A Three-Helix Minibinder on a Pseudomonas Type III Secretion Protein

The target is a type III secretion protein from Pseudomonas, or possibly a single domain of it. Type III secretion systems carry bacterial proteins into host cells. The binder is a minibinder of 64 residues that forms three helices.

Target sequence: MSREDDILQAFAMKLGLPGLKFDASRVCQLTVEGLKLALYDNRTRRSVTILCELADSSMSSGEVEDWQKFLFESQFQFLHKDTPVVGFNSASGEMVAMNHIADDELSLSRLCAKLNELIEWVLEGAHQFSMRSRAAFIGLTSPTYQPANSLRRGHHA

Starting design: SEDVDIALFEALILISKKKNPEFRREQKEIFNEFSEAEDAGDEKRIKKGMKKLEKLKERVKNAQ

Structure prediction before any mutation:
């Protein structure tokens, strides 16, 4: 039993999510708010990577292209230290957002914090994209952004 | 804090099971309040936020 296995077990018990464990490939899957998430224990890099699939099965092929462009633009326009990295998983055909947690920083609370941040980032991004797509579809100018509940998590460590 | 981070995720898990957008909105507001309180080092606001979060968790557990 590794330390990462112990932390995942504590996470599962605390949150009432029985049966969470790393499989043979050191992957653990879970769903939160309809988002498909995974934890990958990267023993070579000594980190745990948290991942979220960014697919929306309701999107047309044109919407997927616009979604991907939006995601790539967000990587540059929001030069935040904690902005998730976006990549393409060629095996699944899905875009993914991810954050890495070094093993020496890993704890029950750090895992929860990073998952909160990733999920909030993904949901806010999906919401902002949806608003822009509606405005473009009906011929309006760019949607007005309302940042009252911004994704500000730029805490100094 | 460590307690805040765990409690926020616990609430998110409970709300996810209910699929109630009003509970999700309330949780998101509390999330933002914690971020602001932690940035300001305001322990009284953190304690107040924890009470709000525990009440929300109880309401979510009791909801149909």
């Amino acid at each position: 039993m590794s330390r990462e296995d112990d932390i995942l077990q504590a996470f599962a018990m605390k949150l009432g999510l029985p049966g969470l464990k790393f499989d043979a490939s050191r992957v653990c899957q879970l769903t939160v708010e309809g988002l498909k998430l995974a934890l990958y224990d990267n023993r070579t890099r000594r980190s745990v990577t948290i991942l979220c699939e960014l697919a929306d099965s309701s999107m047309s092929s044109g919407e997927v292209e616009d979604w991907q462009k939006f995601l790539f633009e967000s990587q540059f326009q929001f030069l935040h230290k904690d902005t998730p990295v976006v990549g393409f998983n060629s095996a699944s055909g899905e875009m993914v957002a991810m954050n890495h947690i070094a093993d020496d920083e890993l704890s029950l609370s750090r895992l929860c914090a990073k998952l909160n941040e990733l999920i909030e980032w993904v949901l806010e991004g999906a919401h902002q994209f949806s608003m822009r797509s509606r405005a473009a579809f009906i011929g309006l100018t760019s949607p007005t952004y309302q940042p009252a509940n911004s994704l500000r998590r730029g805490h100094h460590a | 804090s460590e307690d805040v981070d765990i409690a926020l995720f616990e609430a998110l898990i409970l709300i996810s099971k209910k699929k109630n957008p009003e509970f999700r909105r309330e949780q998101k507001e509390i999330f933002n309040e914690f971020s602001e309180a932690e940035d300001a080092g305001d322990e009284k606001r953190i304690k107040k936020g924890m009470k709000k979060l525990e009440k929300l968790k109880e309401r979510v557990k009791n909801a149909q």

The site combines residues from distant parts of the target chain. Phe11, Lys14 and Leu15 lie on one helix, with Leu17 in a loop after it. Val32 sits in a strand, followed by Glu33 and Gly34 in a loop. The rest comes from helical segments between Leu108 and Glu124. Leucines, Phe11, Val32, Cys112, Ala113 and Ile119 make much of this surface greasy, while Glu33, Glu117, Glu120 and Glu124 give it negative charge. Lys14 adds a positive one.

The binder's first helix supplies most of the contacts, and its second helix reaches the acidic residues. Everything reported here is computed: the structures are models, and each outcome rests on a structure prediction model's score for the interface, not on a laboratory measurement. Each variant is compared with the best design so far, the template, which at first is the starting design.

The first variant carries F9Y and N32L. In the template, Phe9 on helix 1 lies against the target's Phe11, Leu15, Cys112, Leu115, Asn116 and Ile119, whereas Asn32 on helix 2 has no lasting contact with the target. Predicted binding is much reduced, and the template stays. The model no longer places the binder reliably, so new contacts cannot be read. One plausible reason is that tyrosine brings a polar hydroxyl to a mostly greasy patch, though N32L may contribute.

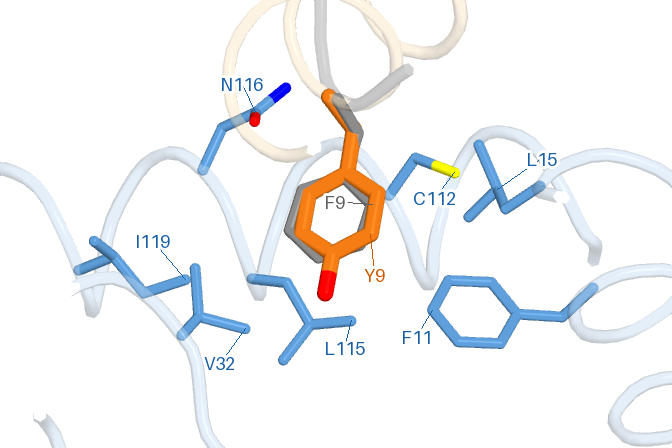
F9Y, with the old side chain in gray, the new one in orange and the target's Phe11, Leu15, Val32, Cys112, Leu115, Asn116 and Ile119 in blue. These views use one predicted model apiece and draw its polar contacts as dashes; the text goes by what most predictions agree on, which may be fewer bonds.

The next variant pairs I6D with N32L. Ile6, on helix 1, rests on the target's Lys14, Leu108 and Ser109. This is a far poorer predicted binder, and the template is kept. Asp6 gains a salt bridge with Lys14 and a hydrogen bond to Ser109 but leaves Leu108. Elsewhere, Phe9 loses Ile119, Glu10 loses its own salt bridge with Lys14, and Arg24 touches Glu33. Perhaps a charged side chain is a bad exchange for a greasy one beside Leu108, but N32L is present too.

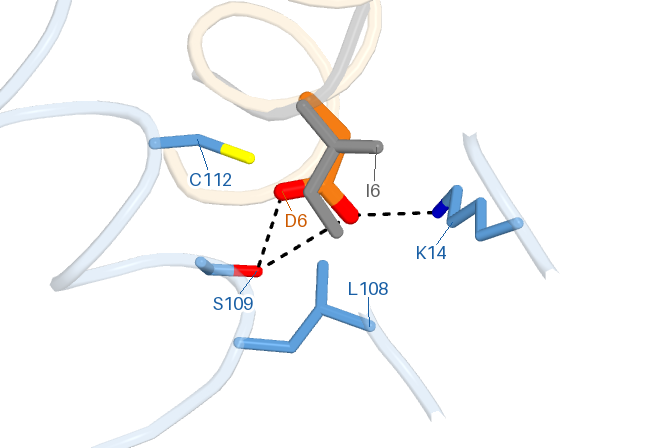
I6D beside the target's Lys14, Leu108, Ser109 and Cys112.

Three replacements come together in the following variant: I15K, N32G and E36Y. Ile15, on helix 1, makes only slight contact with the target's Glu33; Asn32 and Glu36, both on helix 2, make no steady contact. Predicted binding again falls by a large margin, and the template remains in place. The modelled complex is too uncertain to show what the new side chains do, and the three effects cannot be separated.

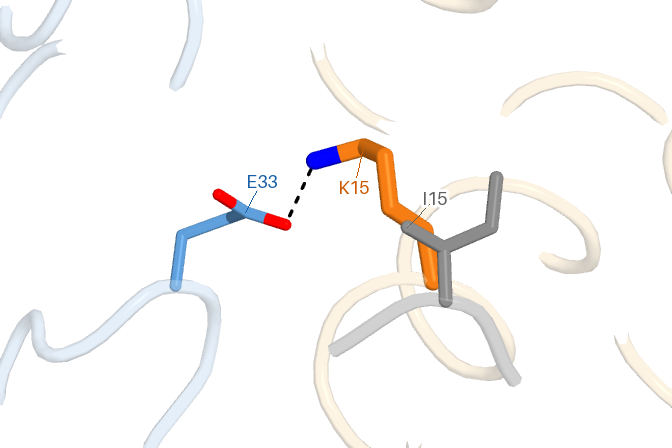
I15K near the target's Glu33.

D5A and F31Y are tried next. Asp5, on helix 1, touches the target's Ala113, and its backbone forms a hydrogen bond to Asn116. Phe31, on helix 2, leans on Arg153. Predicted binding is improved, and this variant becomes the template. Ala5 keeps both contacts and adds Cys112, which Ile6 also reaches. Tyr31 moves to Glu120, while Glu10 loses its salt bridge with Lys14. Removing a charge next to Cys112 and Ala113 may help, but the share owed to each replacement is unknown.

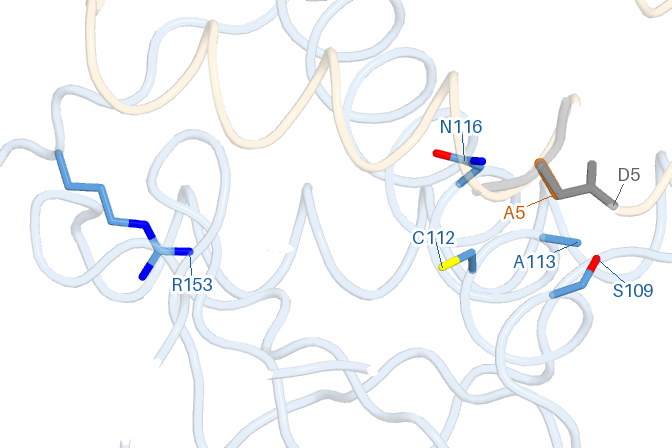
D5A with the target's Ser109, Cys112, Ala113, Asn116 and Arg153.

Another variant brings in E2K and L8F. Glu2, near the start of helix 1, touches the target's Ser109 and bonds to it through its backbone; Leu8 only grazes Asn116. The result is a far poorer predicted binder, so neither replacement is carried forward. Lys2 keeps both contacts with Ser109, and Phe8 still only grazes Asn116. These contacts do not explain the size of the drop.

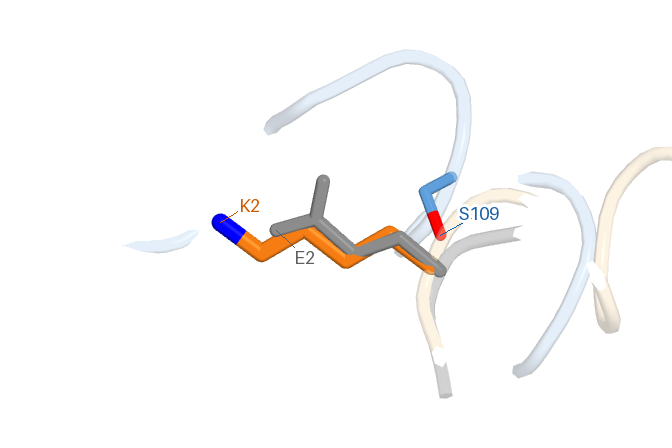
E2K beside the target's Ser109.

N62R changes a single residue on helix 3, where Asn62 has no lasting contact with the target. Predicted binding is essentially unchanged, and the template is retained. Arg62 finds no steady partner either, which fits a position away from the interface.

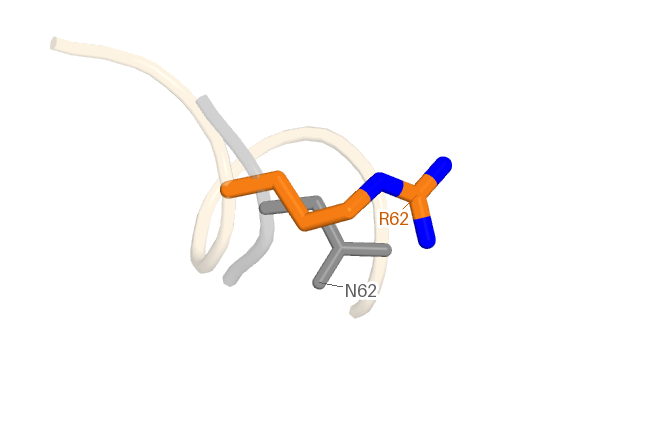
N62R, with no target residue close enough to be drawn.

A5L and Q27K are then combined. Ala5 touches the target's Cys112 and Ala113 and keeps its backbone bond to Asn116; Gln27, on helix 2, has only a light contact with Glu120. Predicted binding is sharply reduced, and the template stands. Lys27 gains a salt bridge with Glu120 and a hydrogen bond to Asn116, yet Leu5 keeps only Ala113. Ile6 loses Cys112, Ile13 loses Leu17, and Ser16 loses its bond to the backbone of Glu33. The larger side chain at position 5 may disturb the fit, a loss the new polar contacts do not offset.

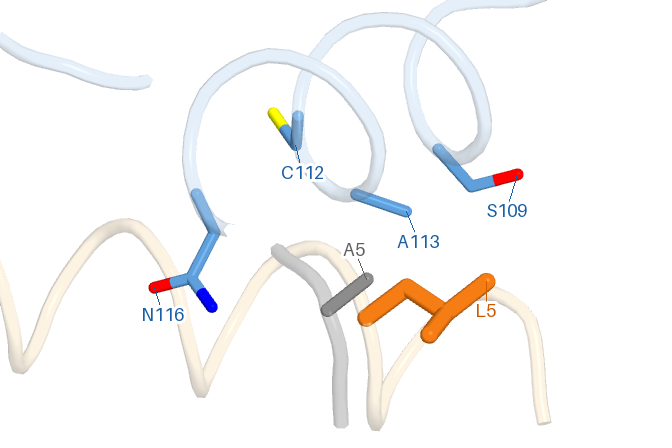
A5L with the target's Ser109, Cys112, Ala113 and Asn116.

F9T returns to position 9 as a lone replacement, taking away the broad contact that Phe9 makes with Phe11, Leu15, Cys112, Leu115, Asn116 and Ile119. The variant is a poorer predicted binder, and Phe9 is kept. Thr9 holds only Leu15 and Cys112, with hydrogen bonds to Asn116 and to the backbone of Cys112. Ile13 now meets Leu15, and Lys17 bonds to the backbone of the target's Gly16, but Ala5 loses Cys112 and its bond to Asn116, and Ile6 loses Cys112. A small, polar side chain probably covers too little of the greasy surface.

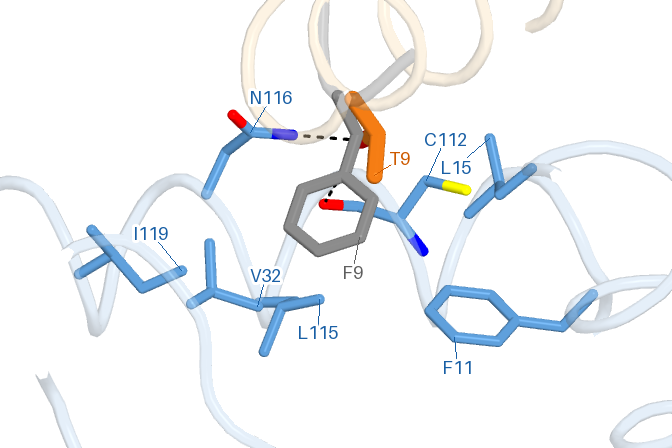
F9T among the target's Phe11, Leu15, Val32, Cys112, Leu115, Asn116 and Ile119.

Two neighbors on helix 1 change in the next variant, I6V and E10Y. Ile6 touches the target's Lys14, Leu108, Ser109 and Cys112, and Glu10 touches Leu15. Predicted binding stays about the same, so the template does not change. Val6 preserves all four contacts and Tyr10 still meets Leu15. Valine is also greasy and only slightly smaller than isoleucine, which may be why the pair is tolerated.

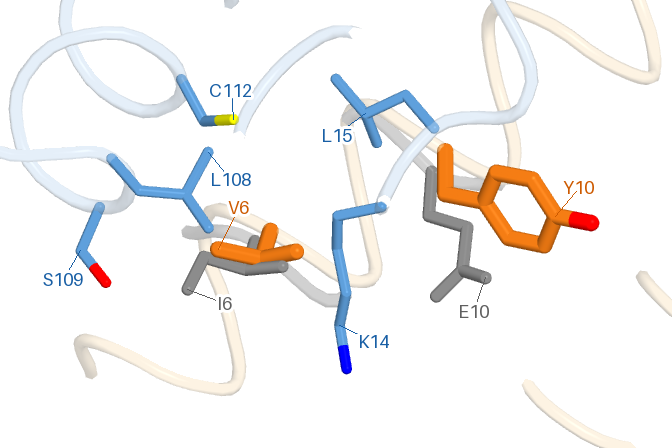
I6V and E10Y near the target's Lys14, Leu15, Leu108, Ser109 and Cys112.

L12G and S16L alter the far part of helix 1. Leu12 covers the target's Val32, Glu33 and Ile119, while Ser16 touches Glu33 and bonds to its backbone. Predicted binding drops steeply, and both original residues stay. No dependable placement remains from which to read new contacts. Glycine removes a greasy side chain and leucine cannot make serine's hydrogen bond; either loss could matter.

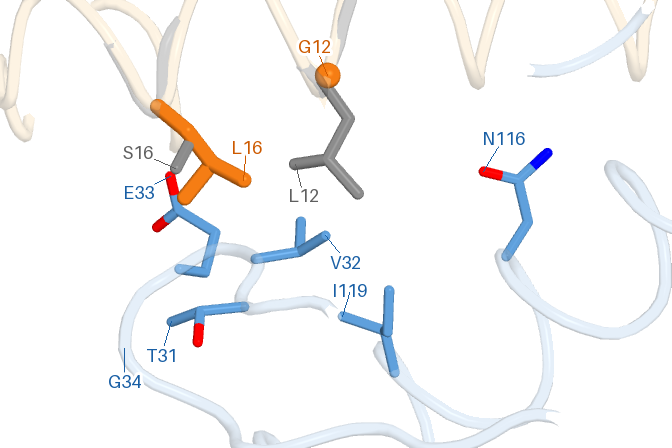
S16L and L12G, with the variant laid onto the earlier design's pose, near the target's Thr31, Val32, Glu33, Gly34, Asn116 and Ile119.

E2P and L12I form the next pair, at Glu2 with its two contacts to Ser109 and at Leu12 with its contacts to Val32, Glu33 and Ile119. The variant is a poorer predicted binder and is set aside. Pro2 merely brushes Ser109, and Ile12 touches Asn116 instead of its former partners. Arg24 gains Leu123 but loses its salt bridge with Glu33, Gln27 bonds to Glu120, and Ala5 loses Cys112. Contacts weaken at both changed positions, so neither can be singled out.

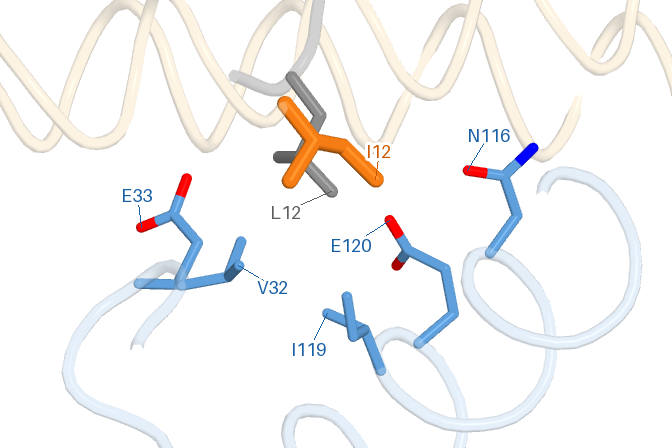
L12I with the target's Val32, Glu33, Asn116, Ile119 and Glu120.

A5I, made alone, puts a larger greasy residue where Ala5 meets Cys112 and Ala113 and bonds through its backbone to Asn116. Predicted binding is greatly reduced, and alanine stays. Ile5 reaches Ser109 as well as Cys112 and Ala113, but the backbone bond disappears. Ile6 loses Cys112, Leu12 loses Ile119, and Ser16 loses its bond to Glu33's backbone. The likely problem is bulk, since the added side chain gains contact while its neighbors lose theirs.

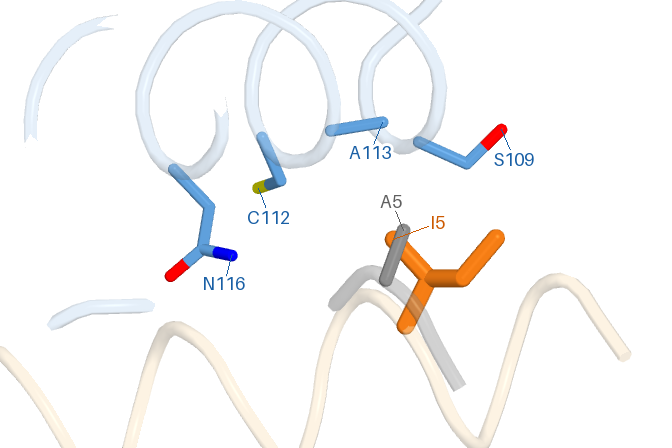
A5I beside the target's Ser109, Cys112, Ala113 and Asn116.

A5G goes the other way in size and is joined by E38A, on helix 2, where Glu38 has no steady contact. This too is a far poorer predicted binder, and the template holds. Gly5 keeps the backbone bond to Asn116 but no longer touches Cys112 or Ala113. The missing side chain may leave that surface less well covered, although E38A is not ruled out as a contributor.

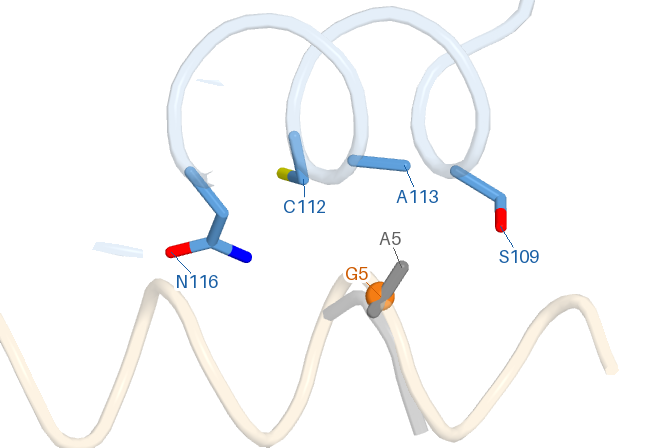
A5G with the target's Ser109, Cys112, Ala113 and Asn116.

Q27H is a single replacement on helix 2, where Gln27 lightly touches the target's Glu120. Predicted binding is improved, and His27 enters the template. Its contact with Glu120 remains just as light, so the listed contacts do not account for the gain.

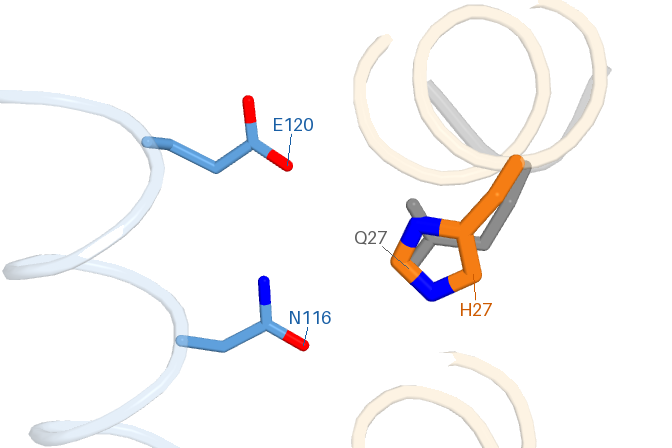
Q27H near the target's Asn116 and Glu120.

I6M and E10D revisit two positions on helix 1: Ile6, set against Lys14, Leu108, Ser109 and Cys112, and Glu10, set against Leu15. The pair gives a poorer predicted binder, and the template is unaltered. Met6 loses Lys14 but keeps its other partners, and Asp10 still touches Leu15. With so little change in contact, the cause remains open.

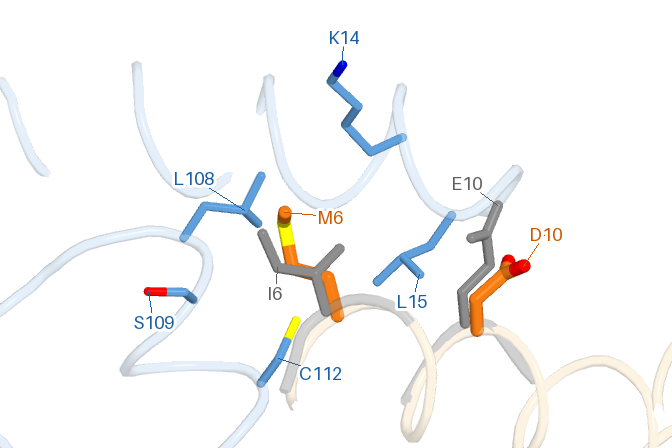
I6M and E10D near the target's Lys14, Leu15, Leu108, Ser109 and Cys112.

R24Y replaces a positively charged residue on helix 2. Arg24 touches the target's Glu33 and Leu123 and forms a salt bridge with Glu120. Predicted binding is reduced, and arginine remains. Tyr24 still touches Glu33, Glu120 and Leu123, with a hydrogen bond to Glu120, so what is lost is chiefly the charge. A neutral side chain probably suits this acidic edge less well.

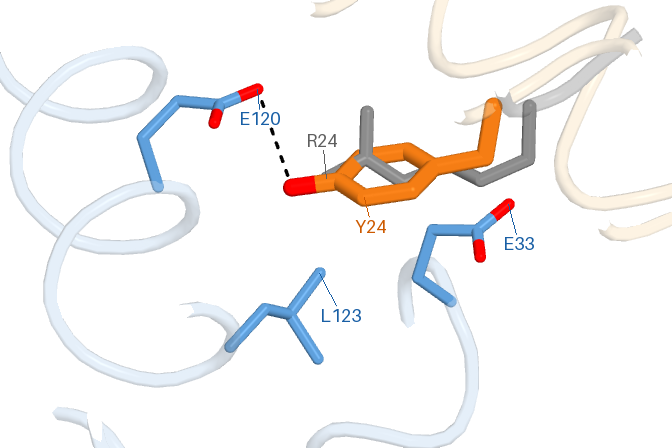
R24Y beside the target's Glu33, Glu120 and Leu123.

F9M, A11G and K28N arrive together. Phe9 has its wide greasy contact, Ala11 on helix 1 has no steady contact, and Lys28 on helix 2 forms a salt bridge with the target's Glu124. The variant is a better predicted binder and becomes the template. Met9 keeps most of Phe9's partners, exchanges Ile119 for Val32, and adds a backbone bond to Asn116. Asn28 and His27 both bond to Glu120. Leu12 gains Asn116 but gives up Val32 and Glu33, and a bond from Ser16's backbone to Glu33 is lost. Methionine keeps position 9 large and greasy, but the gain belongs to the set of three.

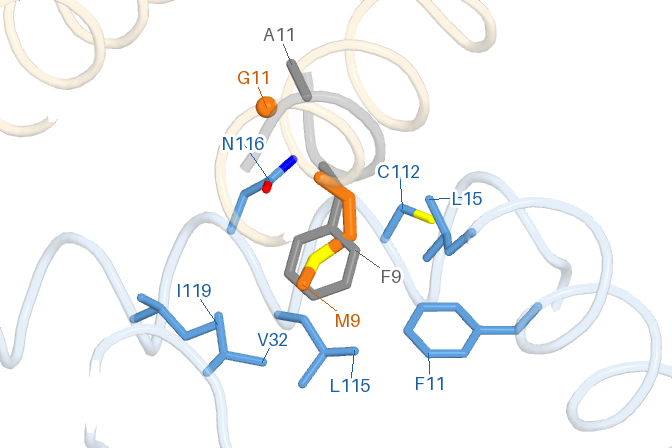
F9M and A11G with the target's Phe11, Leu15, Val32, Cys112, Leu115, Asn116 and Ile119.

A5Y and I13L are introduced next. Ala5 has its contacts with Cys112, Ala113 and Asn116, and Ile13 touches the target's Leu17 and Val32. Predicted binding falls far below the template's, and both replacements are dropped. Tyr5 keeps all of alanine's contacts and Leu13 adds Leu15, but Met9 loses its backbone bond to Asn116 and Ser16 its bond to Glu33's backbone. The bulk of tyrosine may be what upsets the neighbors, though I13L cannot be excluded.

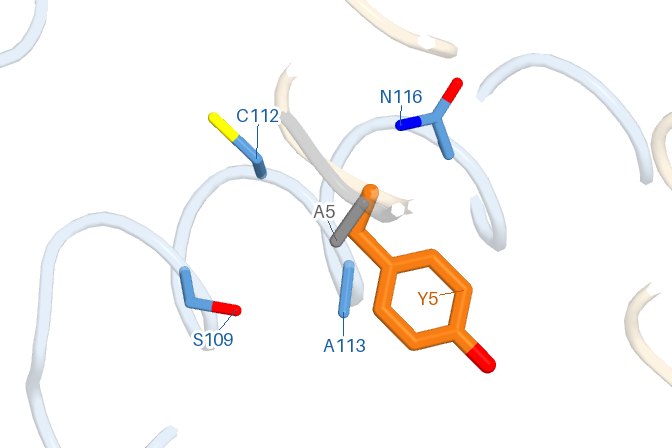
A5Y near the target's Ser109, Cys112, Ala113 and Asn116.

I15V trims the residue that lightly touches the target's Glu33. Predicted binding is unchanged, and the template keeps Ile15. Val15 makes the same light contact. Leu12 trades Asn116 for Val32, and His27 loses its bond to Glu120. Such a small change in a greasy side chain at the margin of the interface could well be neutral.

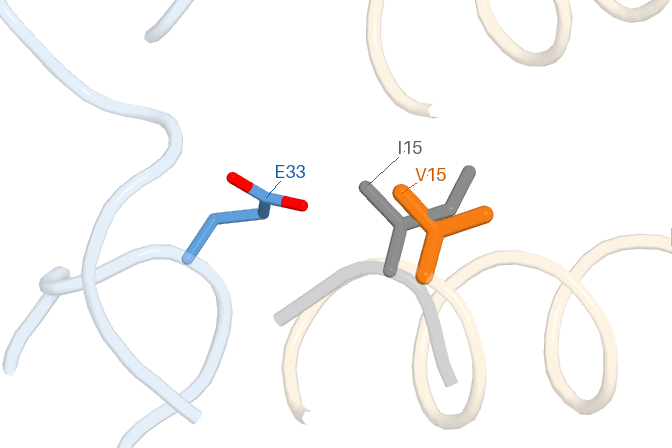
I15V beside the target's Glu33.

The best design overall is therefore the template that combines D5A, F9M, A11G, Q27H, K28N and F31Y. It is predicted to bind far better than the starting design, and its modelled interface is confident.

Final design: SEDVAIALMEGLILISKKKNPEFRREHNEIYNEFSEAEDAGDEKRIKKGMKKLEKLKERVKNAQ

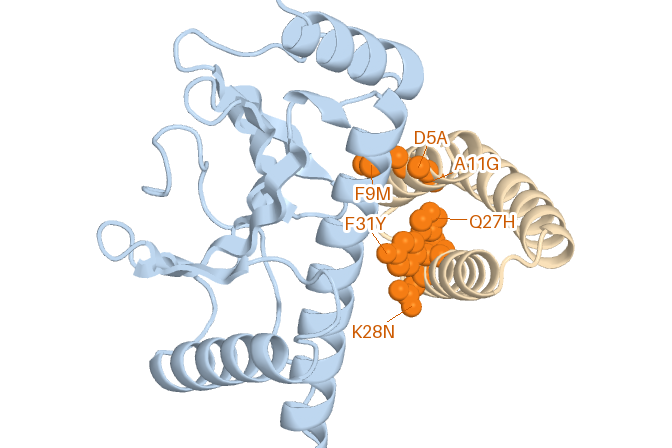
The whole final complex, with the target in pale blue, the binder in pale orange and the side chains that differ from the start as orange spheres.

What this target wants from a binder, as far as the predictions show, is a greasy first helix with one tightly limited position and a second helix suited to acidic neighbors. Position 5 favors alanine, which sits against Cys112 and Ala113. Leucine, isoleucine, tyrosine and glycine all come out far worse there, although only isoleucine is tested alone. Position 9 favors a large greasy side chain, phenylalanine or methionine, to cover Phe11, Leu15, Cys112 and Leu115; threonine alone is worse, and tyrosine fails in company with N32L. Position 6 suits isoleucine, with valine apparently tolerated, while aspartate and methionine appear only in poorer pairs. Leu12 and Ile13 also belong to the greasy face, and Ser16 offers a hydrogen bond to Glu33's backbone, but their replacements are never tested alone.

On the second helix, arginine at position 24 is favored over tyrosine, in keeping with Glu120 and Glu33 nearby. Histidine is favored over glutamine at position 27, for reasons the contacts leave unclear. Asn28 and Tyr31 also meet Glu120, but each arrives in a successful group, so its own value is uncertain. The predictions advise against bulk at position 5, against small or polar side chains at position 9, and against giving up the positive charge at position 24. They also show that a new salt bridge or hydrogen bond does not by itself make up for a disturbed greasy contact.